# Designing a minibinder against a bacterial 2Fe-2S ferredoxin-type protein

A glutamate on a target helix sits amid leucine, tyrosine, alanine and arginine side chains from the starting binder. The target is a bacterial 2Fe-2S ferredoxin-type domain-containing protein, and the binder is a 91-residue helical minibinder. All structures and outcomes here are model predictions, and experiments could disagree.

Target: MNVNTQLSDISIVVNGECKNATISHRDLLIDVLRNEFGLTGTKRSCDAEVCGACTVLVDGKPVSSCSTLAMECEGASVQTIESAKNDEVMSAIQTAFVKHGALQCGFCTPGMIVAIRALLTRHSAPTVEQIKHYLHGNICRCTGYQKIIEAVQDTARTLNENS

Starting binder: SEIKALLKIYAAERKKLREYTLELYDKLDGFSEEQRIEGFNLKGNVEYYEGQVLNIFQADYDEDKMIALLKQAIKQLQPAGKEFIDFIKNN

The predicted pose of the binder on its target:
């Protein structure tokens, strides 16, 4: 009997809401998020030139959803770009990306914003080098890192002034 | 099931390795070039074995074969993970 046809019920908290799905051991997190839960903001750039487009947060940590089994996330908390409407920090990052012209063709931006959300959780006033290290797995071909760095620094200043 | 139990072991290893990857990033500014090279080499070894486990979960094996392959692959992943984690803790 092929174990990949065996289905399991899982429960994942996604963007603060408990969601249930019936999946197999082989189902990838990105596909469950997009196809089962309708959360299509997470992008697959899945050919040899991967740029971190599929980055989401699992228990607050950046994770490549295209190489993570959905069953790894049972009982975990997943956060995608769609949570920005209910996450003041992530919304501030989006606003700063627009302000500084740090936008891309739309594939890279969600993954970068999510990675920066994790950075700002660990470092409220990150240095340029910390920003670069956290974006190490998120490669941008359309925009140089300088505008992205400026957007992150602006976000950090704004959040610190309002705290 | 035994597949679900093995997946839980793998997931726990991955969760721990994600935290230590962030600690690597947090420590890079203070590392010598030799330490940076070693840290990323150890991370790369972990990623190689993670890829092996993922490939087994996604392949079309019968249950007994998959269990045997997963046990072997996780047995290889755990020492690589420990070596990476010990490096981060000791530096």
């Amino acid at each position: 009997m092929n174990v990949n046809t065996q289905l399991s019920d899982i429960s994942i908290v996604v963007n603060g809401e408990c969601k249930n799905a019936t999946i197999s051991h082989r189902d990838l997190l990105i596909d469950v998020l997009r196809n089962e839960f309708g959360l299509t903001g997470t992008k697959r750039s899945c050919d040899a030139e991967v740029c971190g487009a599929c980055t989401v947060l699992v228990d607050g940590k950046p994770v490549s959803s295209c190489s993570t089994l959905a069953m790894e996330c049972e009982g975990a908390s997943v956060q995608t770009i769609e949570s920005a409407k209910n996450d003041e920090v992530m919304s501030a990052i989006q606003t700063a990306f627009v302000k500084h012209g740090a936008l891309q063709c739309g594939f890279c931006t969600p993954g970068m914003i999510v990675a920066i959300r994790a950075l700002l959780t660990r470092h409220s006033a990150p240095t340029v080098e910390q920003i670069k290290h956290y974006l190490h797995g998120n490669i941008c071909r359309c925009t140089g890192y300088q505008k992205i760095i400026e957007a992150v620094q602006d976000t950090a200043r704004t959040l610190n002034e309002n705290s | 099931s035994e597949i679900k139990a093995l997946l839980k072991i793998y997931a726990a290893e991955r969760k721990k390795l994600r935290e230590y990857t962030l600690e690597l990033y947090d420590k890079l500014d203070g590392f010598s070039e030799e330490q940076r090279i070693e840290g990323f080499n150890l991370k790369g070894n972990v990623e190689y074995y993670e890829g092996q486990v993922l490939n087994i979960f996604q392949a079309d094996y019968d249950e007994d074969k998959m269990i045997a392959l997963l046990k072997q692959a996780i047995k290889q992943l755990q020492p690589a993970g420990k070596e990476f984690i010990d490096f981060i803790k000791n530096n």

Each variant is built on the running best and compared with it. Residues belong to the binder unless identified as the target's.

## Helix 1 and the loop after helix 2

Problem: L22, in helix 1, packs against target K61, P62, R122 and Y134, while loop residue Y61 grazes target N2 and V3. L22I/Y61H: keep or toss, on predicted binding?

Solution: Toss; predicted binding worsens. I22 no longer packs against target K61 or Y134, and H61 remains peripheral. Isoleucine's earlier branching may fit poorly, though neither substitution is isolated.

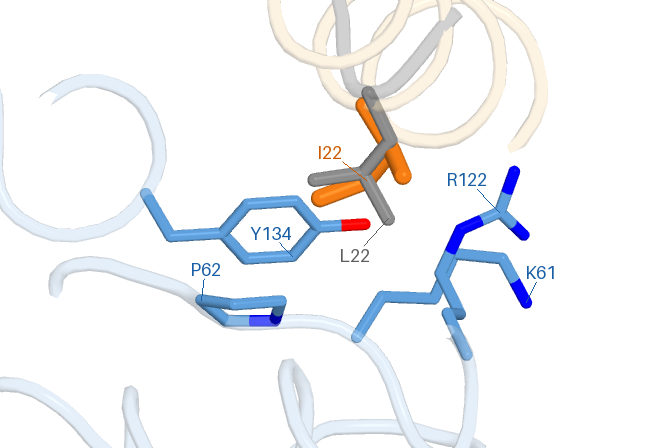
L22I beside target K61, P62, R122 and Y134, with the old side chain gray, the new one orange and target residues blue. Here and below, any dashes link polar atoms that lie close in one sampled model; the text counts only contacts that most of the models share.

Problem: R18, in helix 1, lies against target V63 and forms a salt bridge with target E72. Would R18W be preferred over the running best?

Solution: No; predicted binding is similar, so R18 stays. Tryptophan covers target V58, K61, V63 and T68, perhaps compensating for the lost charge pair.

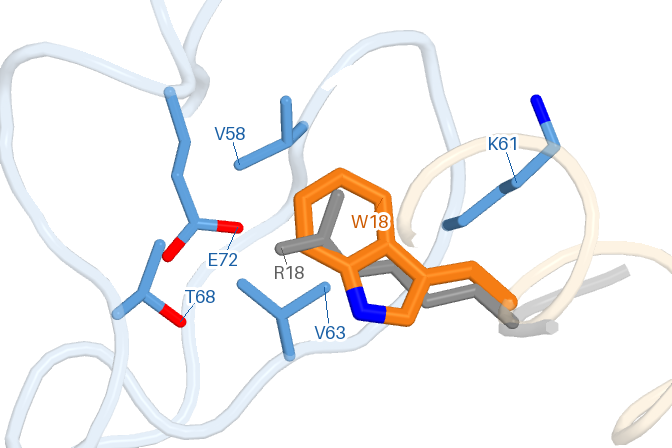
R18W with target V58, K61, V63, T68 and E72.

Problem: L7, in helix 1, rests on target M71 and E72, and loop residue D60 pairs with target R26. Predict the consequence of L7N/D60A.

Solution: Probably weaker engagement. N7 hydrogen-bonds to the target backbone at E72, but A60 cannot form a salt bridge. Losing either the charge or leucine's nonpolar surface could be responsible.

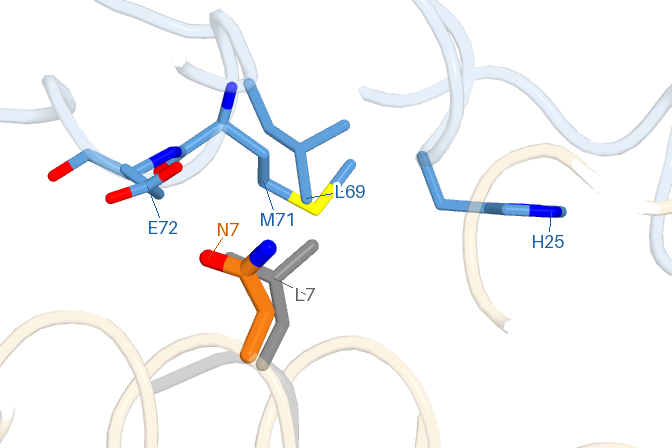
L7N with target H25, L69, M71 and E72.

Problem: R14, in helix 1, hydrogen-bonds to target T68 and the S67 backbone and pairs with target E72. L22 sits between target P62 and Y134. Is R14Q/L22W predicted to strengthen or weaken binding?

Solution: Predicted to weaken it greatly. No reliable bound structure emerges, so new contacts are unknown. Lost charge at 14 and excess bulk at 22 are both plausible causes.

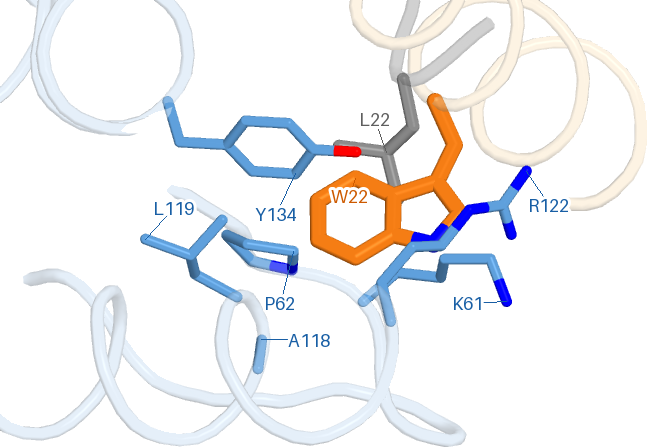
L22W with target K61, P62, R122 and Y134.

## Helix 3 and the binding face of helix 1

Problem: K15, in helix 1, brushes target D59, and M66, in helix 3, contacts target V3. K15I/M66A: keep or toss?

Solution: Either; predicted binding is about the same, and the running best stands. I15 finds no stable partner and A66 still meets target V3, suggesting neither original side chain contributes much.

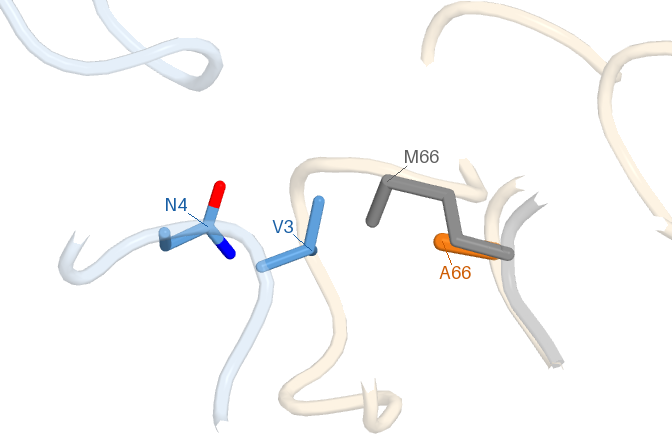
M66A near target V3 and N4.

Problem: L7 covers target M71 and E72, while L22 contacts target K61, P62, R122 and Y134. Would L7R/L22Y be preferred over the running best?

Solution: No, the reference is predicted to bind far better. R7 packs on target M71 without pairing with E72. Y22 hydrogen-bonds to the target backbone at P62, but both it and E19 lose their interactions with target R122. Either larger side chain may disturb the fit.

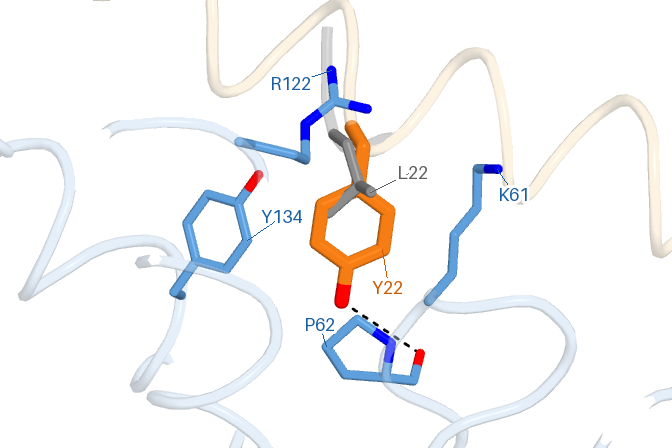
L22Y with target K61, P62, R122 and Y134.

Problem: K65, in helix 3, has no lasting target contact. Predict the consequence of K65E.

Solution: Probably no change in engagement, so K65 stays. Glutamate also stays clear of the target, which likely makes the charge reversal harmless.

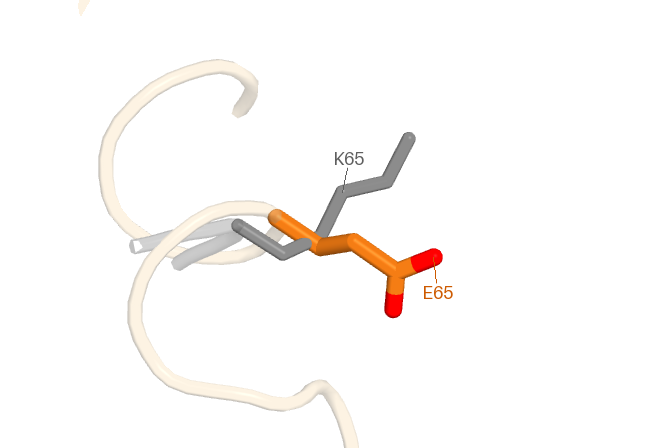
K65E, with no target residue close enough to draw.

Problem: Y10, in helix 1, lies against target E72. Is Y10H predicted to strengthen or weaken binding?

Solution: Predicted to weaken it sharply. Histidine hydrogen-bonds to target E72, but R18 loses its salt bridge there, and R14 its bond to the target backbone at S67. Tyrosine's larger ring may keep this network aligned.

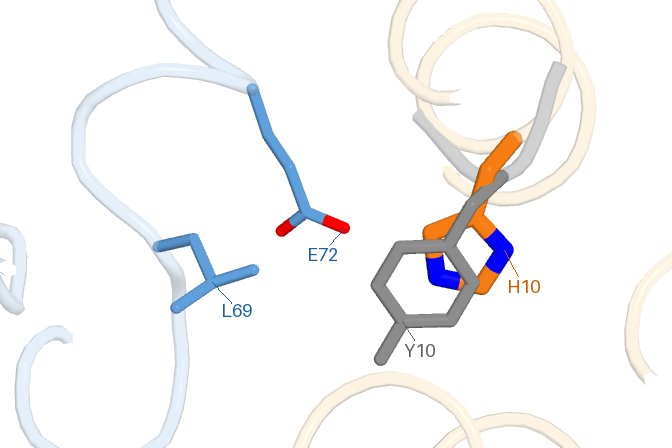
Y10H with target L69 and E72.

Problem: K75, in helix 3, makes no consistent contact with the target. K75S: keep or toss?

Solution: Keep; predicted binding improves, and this becomes the running best. Serine makes no steady contact either. D60 gains a hydrogen bond to target N2, but the contacts do not explain how this substitution helps.

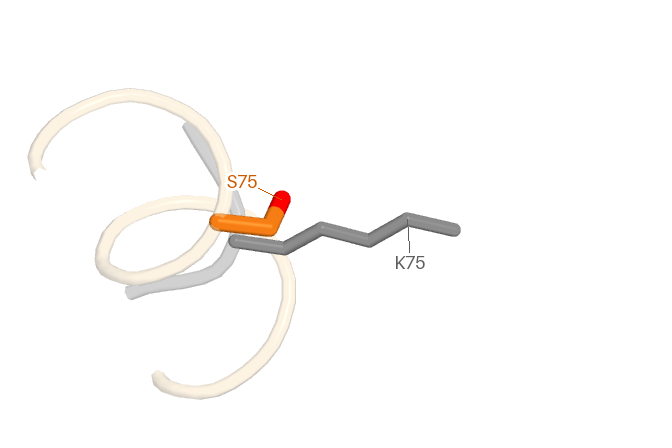
K75S, with no target residue near enough to show.

## The ends of helix 1 and the neighboring helices

Problem: L7 now touches target H25, M71 and E72. D26, late in helix 1, pairs with target R122 and hydrogen-bonds to target H123 and Y134. Would L7K/D26E be preferred over the running best?

Solution: No, the reference is expected to bind much better. The variant yields no trustworthy complex. Lysine may suit the M71 surface of the target poorly, or glutamate may overshoot aspartate's partners.

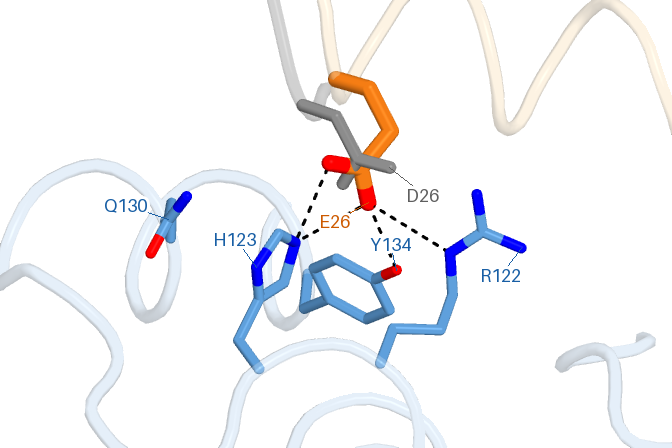
D26E with target R122, H123, Q130 and Y134.

Problem: F57, in helix 2, packs against target H25 and L69. Predict the consequence of F57L.

Solution: Probably weaker engagement. Leucine keeps target L69 but loses H25, suggesting that the ring is needed to span both.

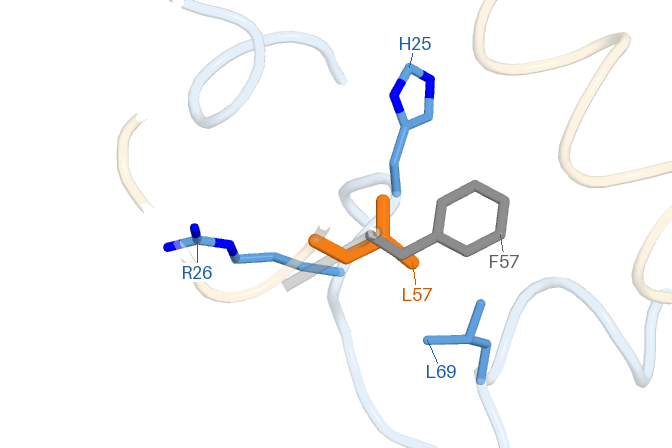
F57L with target H25, R26 and L69.

Problem: L28, near the end of helix 1, leans on target H133. Is L28I predicted to strengthen or weaken binding?

Solution: Predicted to strengthen it, so I28 joins S75 in the running best. Isoleucine retains target H133 and adds E129; its branching apparently suits this edge.

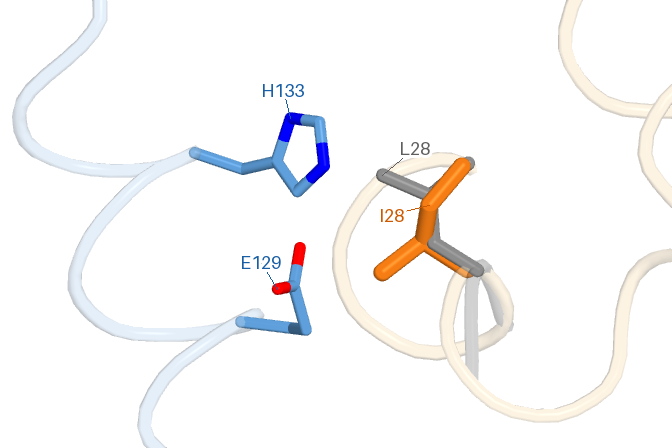
L28I with target E129 and H133.

Problem: I3, at the start of helix 1, contacts target V3 and H25. I3R: keep or toss?

Solution: Toss; predicted binding worsens. Arginine trades those partners for target Q6. A compact hydrophobic side chain probably fits better than a long, charged one.

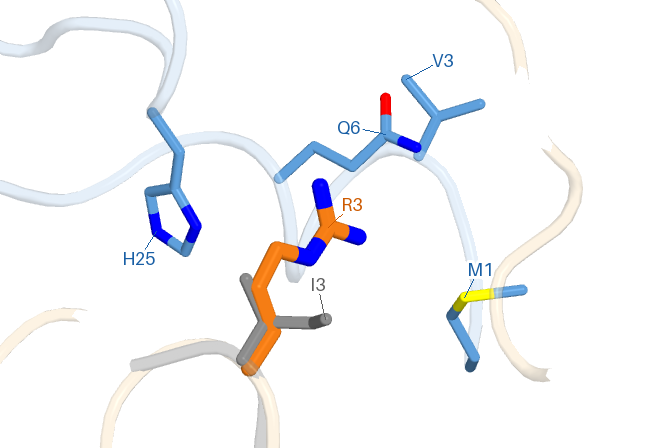
I3R with target M1, V3, Q6 and H25.

Problem: E23, in helix 1, only skims target R122, and M66 rests on target V3. Would E23Q/M66K be preferred over the running best?

Solution: Yes, it is predicted to bind better, and both substitutions carry forward. Q23 remains marginal, while K66 hydrogen-bonds to target N4 and H25. D60 and the Y61 backbone also engage target N4. This network is a plausible cause, although E23Q may contribute.

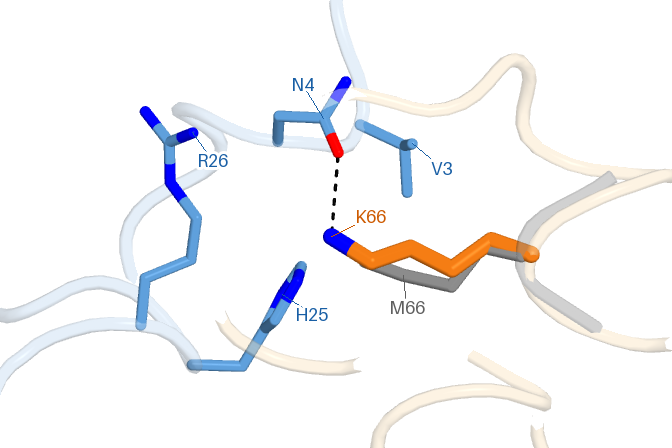
M66K with target V3, N4, H25 and R26.

## Packing along helix 1

Problem: A11 sits against target E72, and K15 scarcely reaches target D59. Predict the consequence of A11M/K15L.

Solution: Probably much weaker engagement. M11 still meets target E72 and L15 has no steady partner, while L7 loses target H25 and E72. Since K15I was tolerated alongside M66A, crowding by methionine is the likelier, though unproven, cause.

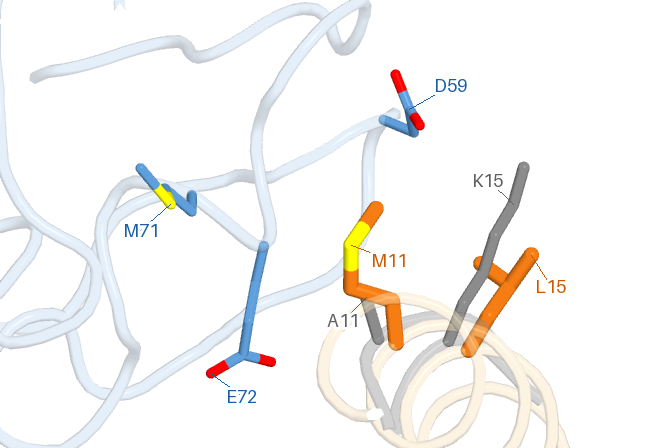
A11M/K15L with target D59, M71 and E72.

Problem: L22 nestles among target K61, P62, R122 and Y134. Is L22F predicted to strengthen or weaken binding?

Solution: Predicted to weaken it. Phenylalanine keeps target P62 and Y134 but loses K61 and R122. A flat ring seems to match this hollow less well than leucine.

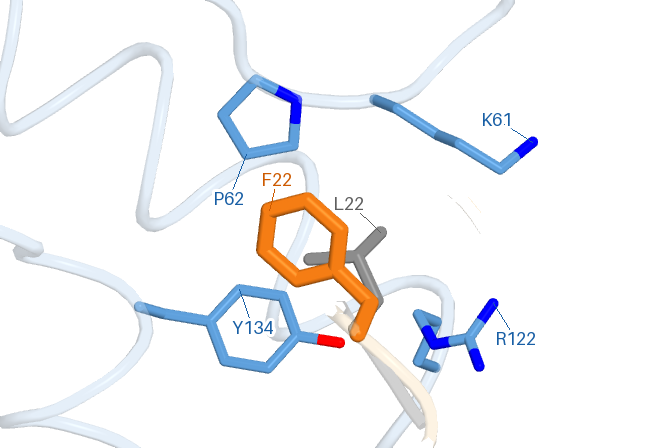
L22F with target K61, P62, R122 and Y134.

Problem: L22 presents a nonpolar surface to those same target residues. L22Q: keep or toss?

Solution: Toss; predicted binding worsens. Glutamine packs on target K61, P62 and R122 and hydrogen-bonds to target Y134. That bond may not repay the cost of shielding an amide from water, so both shape and hydrophobicity appear to matter.

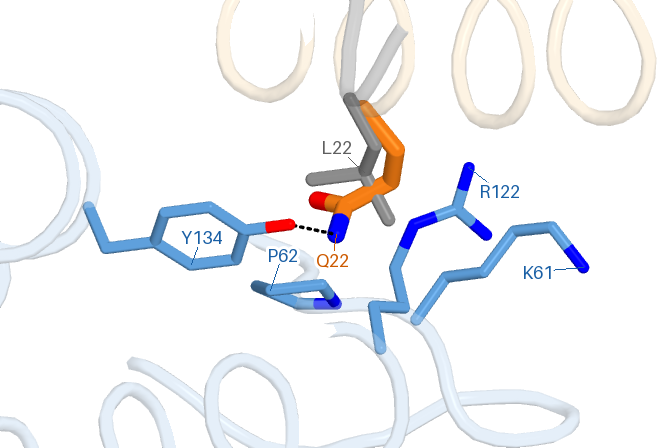
L22Q with target K61, P62, R122 and Y134.

Problem: I3 still touches target V3 and H25, and K66 now bonds to the latter. Would I3R be preferred in this setting?

Solution: No, the reference is predicted to bind better. Arginine contacts target Q6 and H25 but again abandons target V3, supporting a preference for nonpolar packing here.

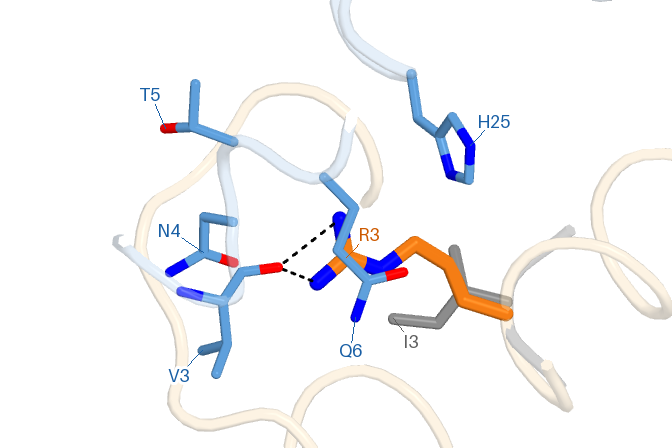
I3R with target V3, N4, Q6 and H25.

## What this target wants

The best design carries E23Q/L28I/M66K/K75S. Its interface is modelled confidently, and it is predicted to bind far better than the starting binder.

Final binder: SEIKALLKIYAAERKKLREYTLQLYDKIDGFSEEQRIEGFNLKGNVEYYEGQVLNIFQADYDEDKKIALLKQAISQLQPAGKEFIDFIKNN

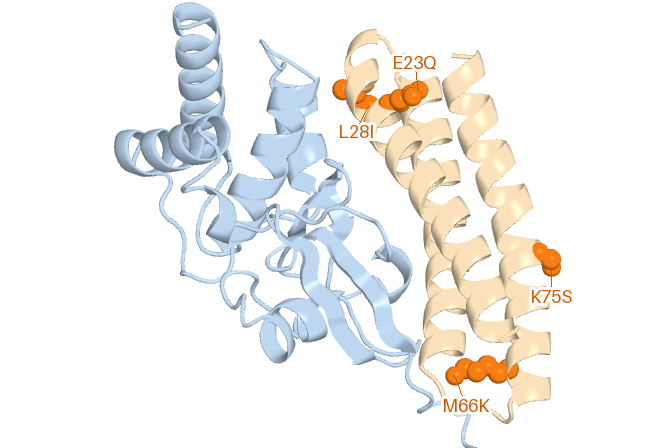
The final complex, with the target pale blue, the binder pale orange and side chains that differ from the start as orange spheres.

Around target E72, the predictions favor tyrosine at 10 and, less certainly, leucine at 7, a small residue at 11 and arginine at 14, which were changed only in combinations. Position 18 accepts either arginine's salt bridge or tryptophan's packing.

Near target P62, R122 and Y134, they favor leucine at 22, flanked by the acidic E19 and D26, with isoleucine at 28 against target H133. Toward target V3, N4, H25 and L69, they favor hydrophobic I3, aromatic F57 and hydrogen-bonding K66, the last tested together with Q23. Serine at 75 is favored for reasons the contacts leave unclear.

The predictions argue against rings or an amide at 22, arginine at 3, and smaller side chains at 10 or 57. Above all, they discourage trading well-fitted packing for a new hydrogen bond, as with Y10H and L22Q.